The target was an HK97 gp10 family phage protein from Pseudomonas, or possibly one domain of it. The binding site was a mostly helical surface formed by segments near the two ends of the chain.

Target sequence: MATERAEAHKQVLSALDAACEGYAMEAQATSTEYHEKALARAEAASSDPKKKFVPLVIMIRRKEPTSTTSLSIEILWARRFPMKQEGRIRLITSAIAKGKHNHYSRRSIGSGPAWFEELFPEYEPRLTARRSLIKANRQARQTLNKNHRANS

Starting binder, a 71-residue minibinder: MTREERRELLAEFSEEQYQTMIEKLEKLYSSDDGGLTERDFKKLLKIIESMEREYREIVKEEAKAQERRRR

Co-folded model of the target and the binder:
Amino acid sequence: MATERAEAHKQVLSALDAACEGYAMEAQATSTEYHEKALARAEAASSDPKKKFVPLVIMIRRKEPTSTTSLSIEILWARRFPMKQEGRIRLITSAIAKGKHNHYSRRSIGSGPAWFEELFPEYEPRLTARRSLIKANRQARQTLNKNHRANS
Amino acid sequence: MTREERRELLAEFSEEQYQTMIEKLEKLYSSDDGGLTERDFKKLLKIIESMEREYREIVKEEAKAQERRRR
Repeated sequence: MATERAEAHKQVLSALDAACEGYAMEAQATSTEYHEKALARAEAASSDPKKKFVPLVIMIRRKEPTSTTSLSIEILWARRFPMKQEGRIRLITSAIAKGKHNHYSRRSIGSGPAWFEELFPEYEPRLTARRSLIKANRQARQTLNKNHRANS
Repeated sequence: MTREERRELLAEFSEEQYQTMIEKLEKLYSSDDGGLTERDFKKLLKIIESMEREYREIVKEEAKAQERRRR
């Protein structure tokens, strides 16, 4: 009885995690597609080799589940900029705050190259769609877990 | 595998995956010790069904958008 319930609970959680992984994989594919288009636009927009990089990227952050937390997927916009570290130039990536909304507005991103004005409205809705599914998945897990608490 | 074939596989997998979630949730609810209330069971069903419906709409809308870009 208790073992059957524990196994059934684990199976529901595993199914929810598998769906969430699928959403994350789709977001990663979207990120790759965006990056290819953005890089082409950046290369076409300038002959300066120092400006042939993508300054705004999609970042997918993942936090593995624990006994008290669920799988967490964040789909974020981030800035990339060059920085000299130890005599080498490295690209630093810094996440842009999304706040409590499930989407970014163009304004919340801030400044960007002219071509970003065309790409952001193409890609942000696709990211928001996956954020919505991930949020619903988390709500289901939270409801399930409040009924099947592990010991402290 | 083509992009269209991948999307068709993902759509079929998604439907099967949601049905599997529902089956496992029903098994959890039918366990005998009251660990999942009827209220929370119905709430979970609603969330899972909404996720499936939303996913199907996303796949449809993005397929339309991709076709428009080919023109």

Binder helix 1 lay along target residues R5 to Y23, helix 2 ran mainly along target residues E122 to N147, and the connecting loop reached target R5 and N147. All structures and binding effects were computed from modelled complexes, not measured. Each round modified the baseline, the best design up to that point.

## Round 1: E62Q

Binder E62, in helix 2, lay against target R126 and formed a salt bridge with R130. Changing it to glutamine had a strongly negative predicted effect, and the starting design remained the baseline. The variant could not be placed reliably on the target. Glutamine is similar in size to glutamate but neutral, which suggested that this arginine-rich patch needed the negative charge.

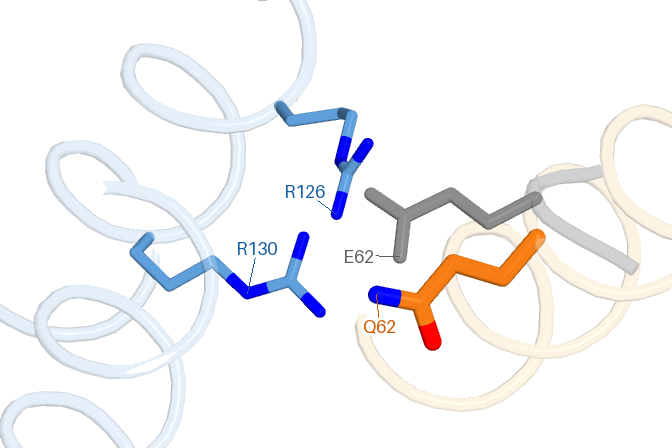
E62Q overlaid on the earlier pose beside target R126 and R130, with the old side chain gray, the new one orange and target residues blue. In every panel, a dashed line is a polar contact in that particular model; a bond that most other predictions lack is treated as absent in the text.

## Round 2: L44V

L44V shortened a helix 2 side chain that touched target A140, T143 and L144. Predicted affinity rose, and the variant became the baseline. Valine kept T143 and L144 but no longer reached A140, while binder L36 gained contact with target L144. The smaller nonpolar group may have let the helix and adjoining loop settle more comfortably.

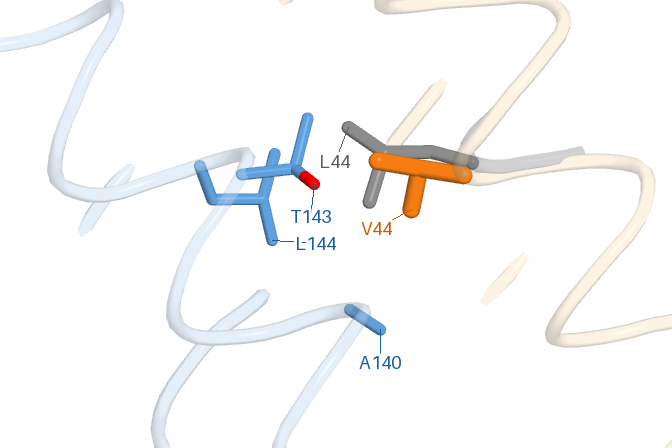
L44V with target A140, T143 and L144.

## Round 3: V44Y and M51I

In helix 2, V44 had contacted target T143 and L144, and M51 had contacted target Y23, A136 and N137. Together, V44Y and M51I were predicted to be severely damaging, and both were discarded. No dependable pose emerged. Tyrosine may have been too bulky, or branched isoleucine may have fitted less well than flexible methionine; the round could not separate these causes.

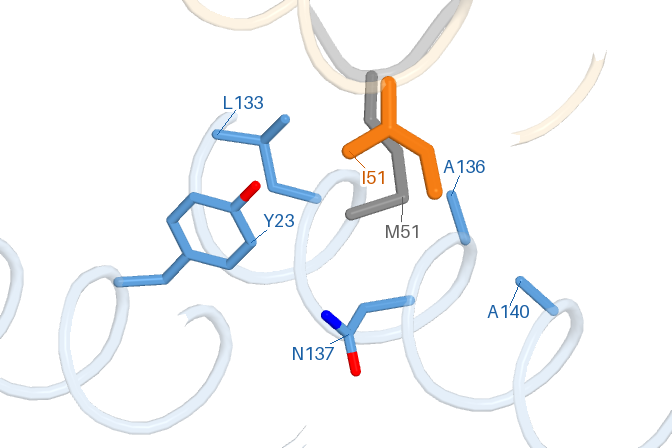
M51I with target Y23, L133, A136, N137 and A140.

## Round 4: S31A

S31, at the end of binder helix 1, only grazed target R5 in the baseline. S31A left predicted affinity essentially unchanged and was not kept. Alanine rested against target E4, and the serine hydroxyl appeared to have contributed little.

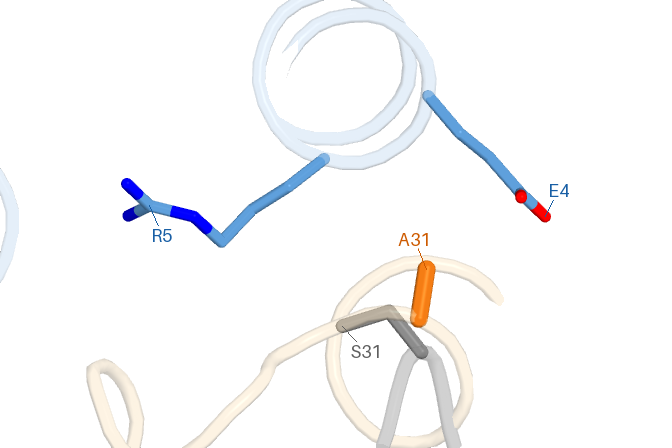
S31A with target E4 and R5.

## Round 5: G35I

G35I added a branched side chain to the binder loop, where glycine had made faint contact with target R5 and N147. The change was predicted to be tolerated without benefit, so the baseline stood. Isoleucine lay against target R5 and N151, polar neighbours that probably offered a hydrophobic group little reward.

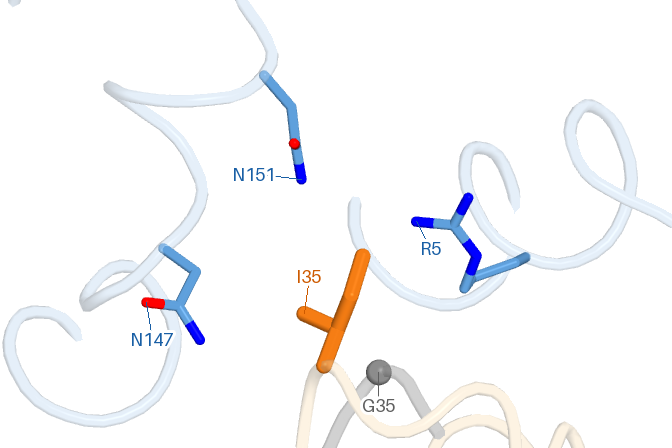
G35I with target R5, N147 and N151.

## Round 6: I47W and M51T

This round combined I47W and M51T in helix 2. I47 had sat against target A136, Q139 and A140, and M51 against target Y23, A136 and N137. Predicted affinity fell sharply, and neither change was retained. The binding arrangement became too uncertain to assign contacts. Tryptophan could have crowded the target helix, while short, polar threonine could have left a gap. As in round 3, replacing M51 coincided with a large loss, but a second change prevented attribution.

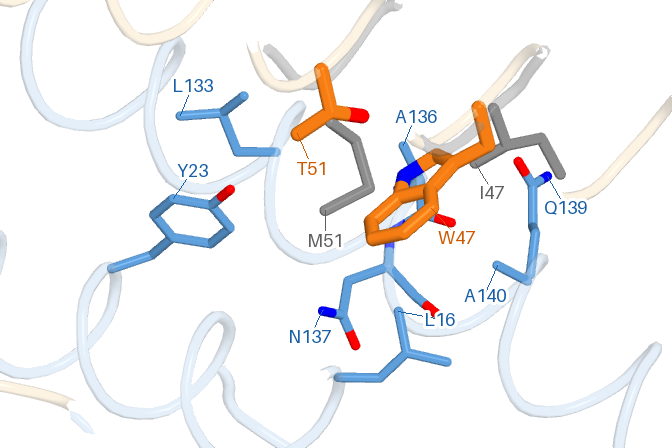
I47W and M51T with target L16, Y23, L133, A136, N137, Q139 and A140.

## Round 7: M21W

Binder M21, in helix 1, covered a nonpolar patch formed by target A15, L16 and A19. The predicted effect of M21W was strongly negative, and methionine stayed. Tryptophan touched the same residues and added a hydrogen bond to the A15 backbone, so the contacts did not explain the loss. Its rigid rings may have strained a fit that methionine could adapt to.

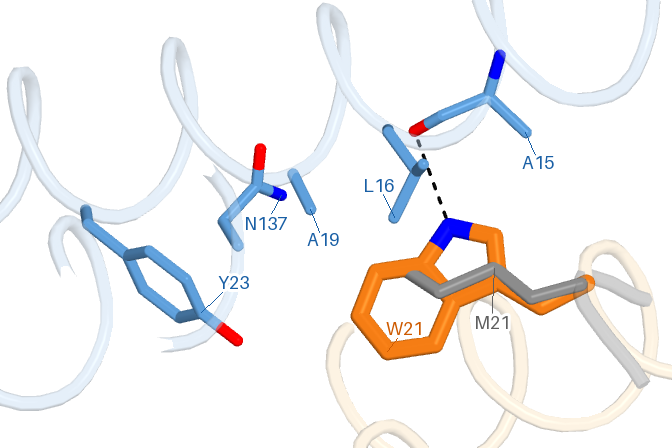
M21W with target A15, L16, A19, Y23 and N137.

## Round 8: L25W

L25W enlarged a helix 1 residue that had only brushed target V12 and L144. It was predicted to be highly damaging and was dropped. Tryptophan pressed against V12, and the binder shifted. Binder M1 and R6 gained contacts with target M25 and E26, respectively, but binder Q17, Y18 and M21 lost their respective interactions with target A19, Y23 and A15. The bulk probably displaced helix 1, suggesting that light contact had not meant spare room.

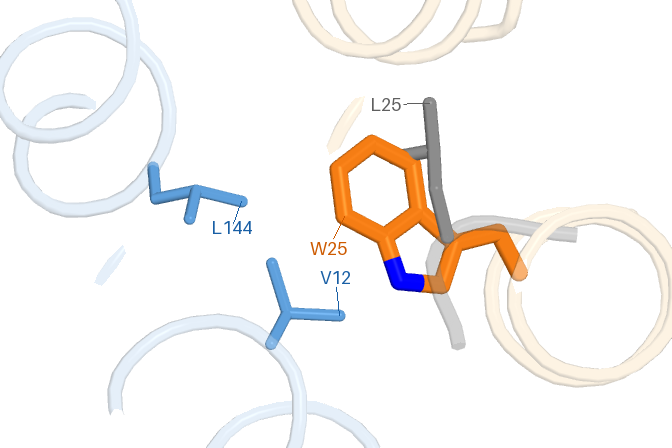
L25W with target V12 and L144.

## Round 9: G34S

G34, in the binder loop, had no consistent contact with the target. With G34S, predicted affinity held about level, and glycine was retained. Serine only skimmed target R5 and N147, apparently too peripherally to matter.

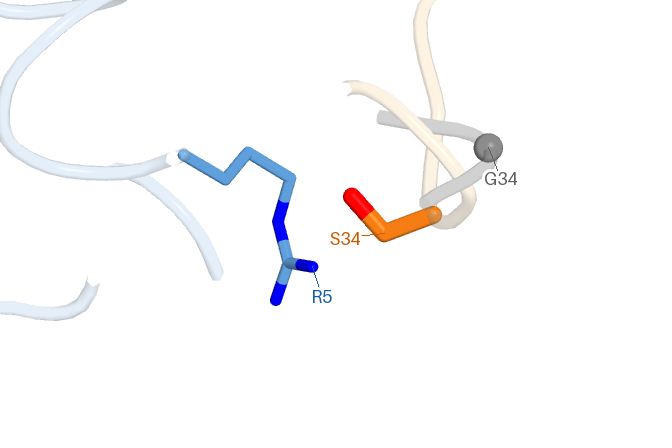
G34S near target R5, with the old binder overlaid on the new pose.

## Round 10: K24G

K24G removed a helix 1 side chain that had rested on target Q11 and V12. The change was predicted to be advantageous and entered the baseline. Glycine made only slight contact with target A8, Q11 and V12. Elsewhere, binder L10 gained target E26, and binder F13 and Q17 gained target A18. Binder Y18 lost its hydrogen bond to target Y23, and binder L28 lost target V12. Glycine usually destabilizes helices, but here removing the long lysine may have let helix 1 seat better.

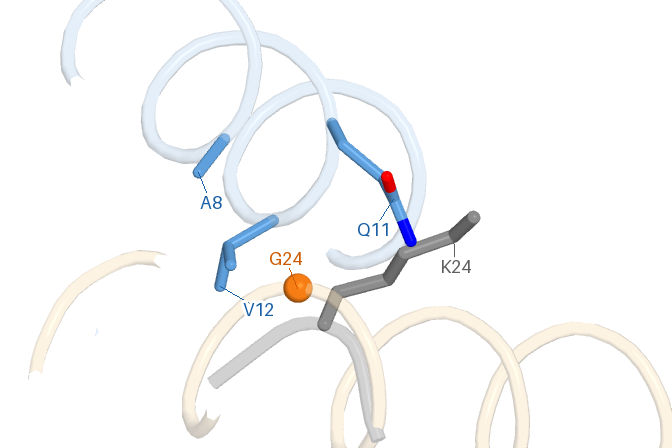
K24G with target A8, Q11 and V12.

## Round 11: S14Q and L28E

S14Q and L28E both lay in helix 1. S14 had lacked a persistent target contact, whereas L28 had touched target R5, A8 and H9. The predicted effect was positive, and both changes were carried forward.

Q14 reached target A19 and Y23 and hydrogen-bonded to the A19 backbone, while E28 lay against target H9 and hydrogen-bonded to it. The bond from binder Y18 to target Y23 returned, binder S31 engaged target R5, and binder M51 traded target Y23 for L133. The new polar interactions may have helped, as may glutamine's greater preference for helices than serine's, but neither change could be credited alone.

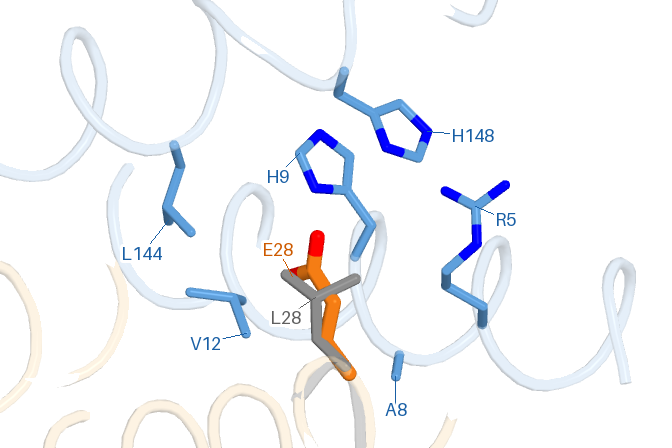
L28E with target R5, A8, H9, V12, L144 and H148.

## Round 12: G35T

Loop residue G35, now lightly touching target R5, N147 and H148, was changed to threonine. The predicted effect was neutral, and the baseline was kept. Threonine made the same marginal contacts. Taken with G35I, this suggested that the position had room for a side chain but little use for one.

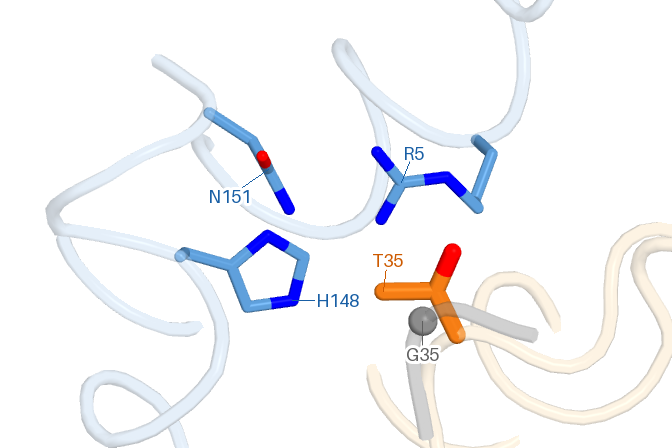
G35T with target R5, H148 and N151.

## Round 13: E28F

E28F replaced the helix 1 glutamate that touched and hydrogen-bonded to target H9. Predicted affinity scarcely moved, and E28 stayed. Phenylalanine lost the hydrogen bond but spread across target R5, A8, H9 and L144. Broader packing may have offset the lost bond, so an acidic group did not appear essential here.

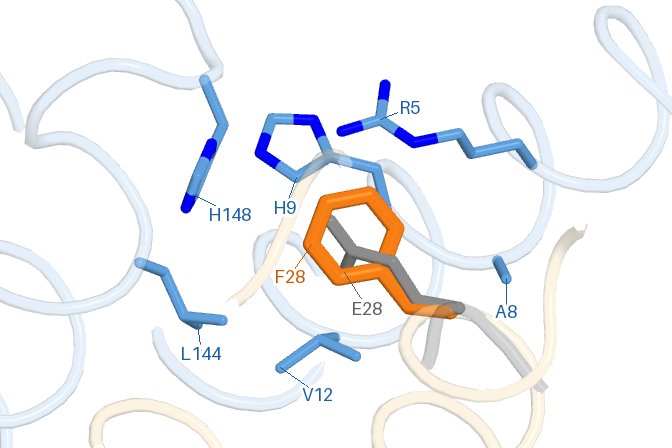
E28F with target R5, A8, H9, V12, L144 and H148.

## Round 14: D40K

D40, early in helix 2, touched target T143, formed a salt bridge with K146 and hydrogen-bonded to N147. The charge reversal D40K was predicted to be tolerated, though with no gain to justify keeping it. Lysine instead contacted target L144 and hydrogen-bonded to the backbone of L144 and K146, and several contacts elsewhere rearranged. These backbone bonds may have compensated for the lost salt bridge.

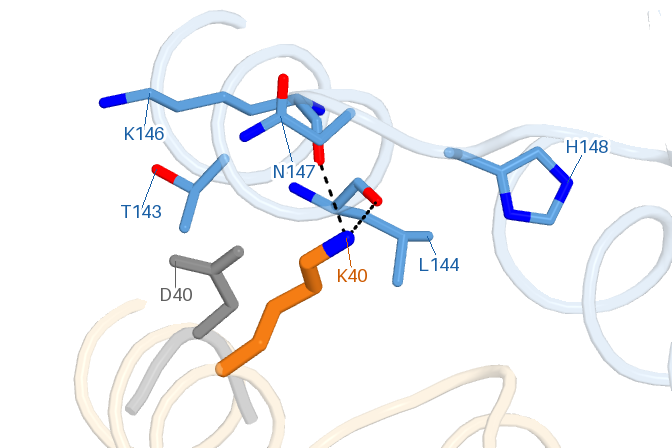
D40K with target T143, L144, K146, N147 and H148.

## Round 15: Q14A and I47M

Q14A removed the helix 1 group that had contacted target A19 and Y23, and I47M altered the helix 2 residue facing target A136, Q139 and A140. The pair had no appreciable predicted effect and was not adopted. Alanine made no lasting target contact, while methionine kept Q139 and A140 and exchanged A136 for T143. Either both changes were mild or their effects cancelled.

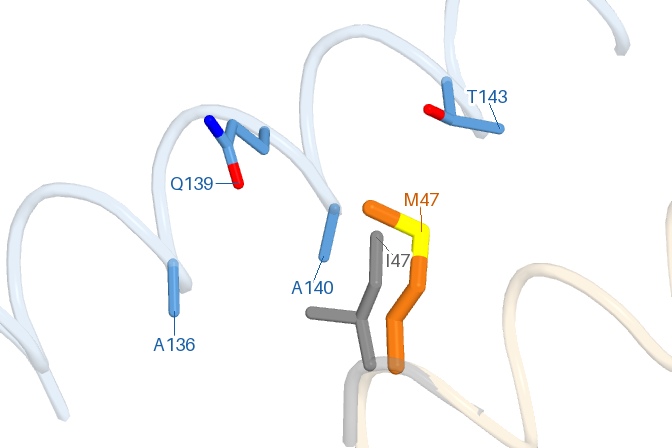
I47M with target A136, Q139, A140 and T143.

## Round 16: R3H

Binder R3, near the start of helix 1, leaned against target E33. R3H left predicted affinity about where it was, and arginine remained. Histidine preserved the E33 contact and added a hydrogen bond to target E36. This outlying position apparently did not require a full positive charge.

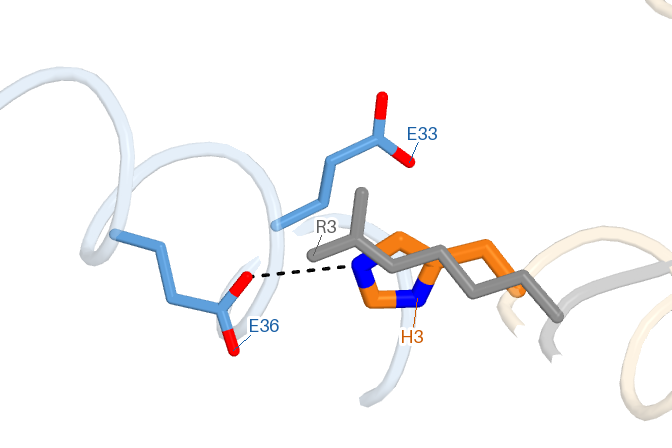
R3H with target E33 and E36.

## Round 17: Q14G

Q14G deleted the helix 1 side chain that touched target A19 and Y23 and bonded to the A19 backbone. Predicted affinity fell, and Q14 was retained. Glycine made no stable target contact. Binder R3 and F13 also lost target E33 and A18, respectively, while binder M51 regained target Y23. Because alanine had given up the same position 14 contacts without net cost, albeit alongside I47M, glycine may also have loosened the helix.

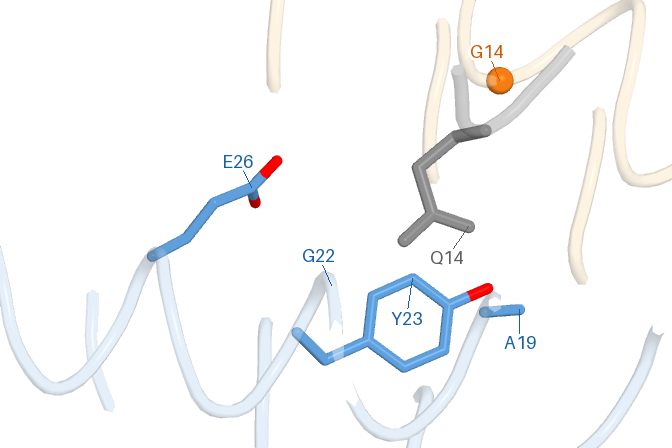
Q14G with target A19, G22, Y23 and E26.

## The resulting design

The best design came from round 11 and carried S14Q, K24G, L28E and L44V. Its predicted affinity was far higher than that of the starting binder, and its interface was modelled with confidence.

Final sequence: MTREERRELLAEFQEEQYQTMIEGLEKEYSSDDGGLTERDFKKVLKIIESMEREYREIVKEEAKAQERRRR

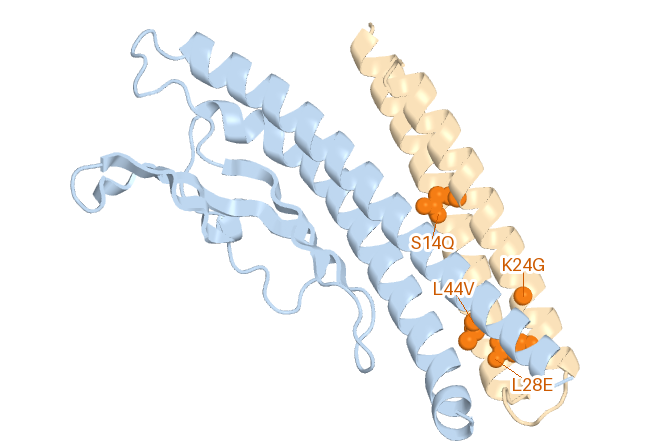
The final complex, with the target pale blue, the binder pale orange and side chains that differ from the start shown as orange spheres.

## What the predictions favored

The predictions favored a nonpolar core of modestly sized side chains. Binder M21 covered target A15 and L16, while V44, I47 and M51 followed the target helix from L133 to L144. Valine was preferred to leucine at binder position 44, and glycine to lysine at 24. Keeping M51 appeared prudent, although it was never changed alone. Binder Y18, E54, Y55 and I58 also supported the interface around target Y23, E26, S132 and L133, but were not varied.

The clearest charge preference was for an acid at binder position 62, facing target R126 and R130. Position 14 favored glutamine over glycine, perhaps partly for helix stability. Positions 3, 28, 31, 34, 35 and 40 accepted the alternatives tried in single changes, with no predicted gain.

The changes to avoid were neutralizing binder E62, placing glycine at 14 and introducing tryptophan at 21 or 25. Large aromatics at 44 and 47 were also suspect, though each was tested only alongside a change to M51. Overall, the predictions favored trimming side chains where the helices met closely over adding bulk there.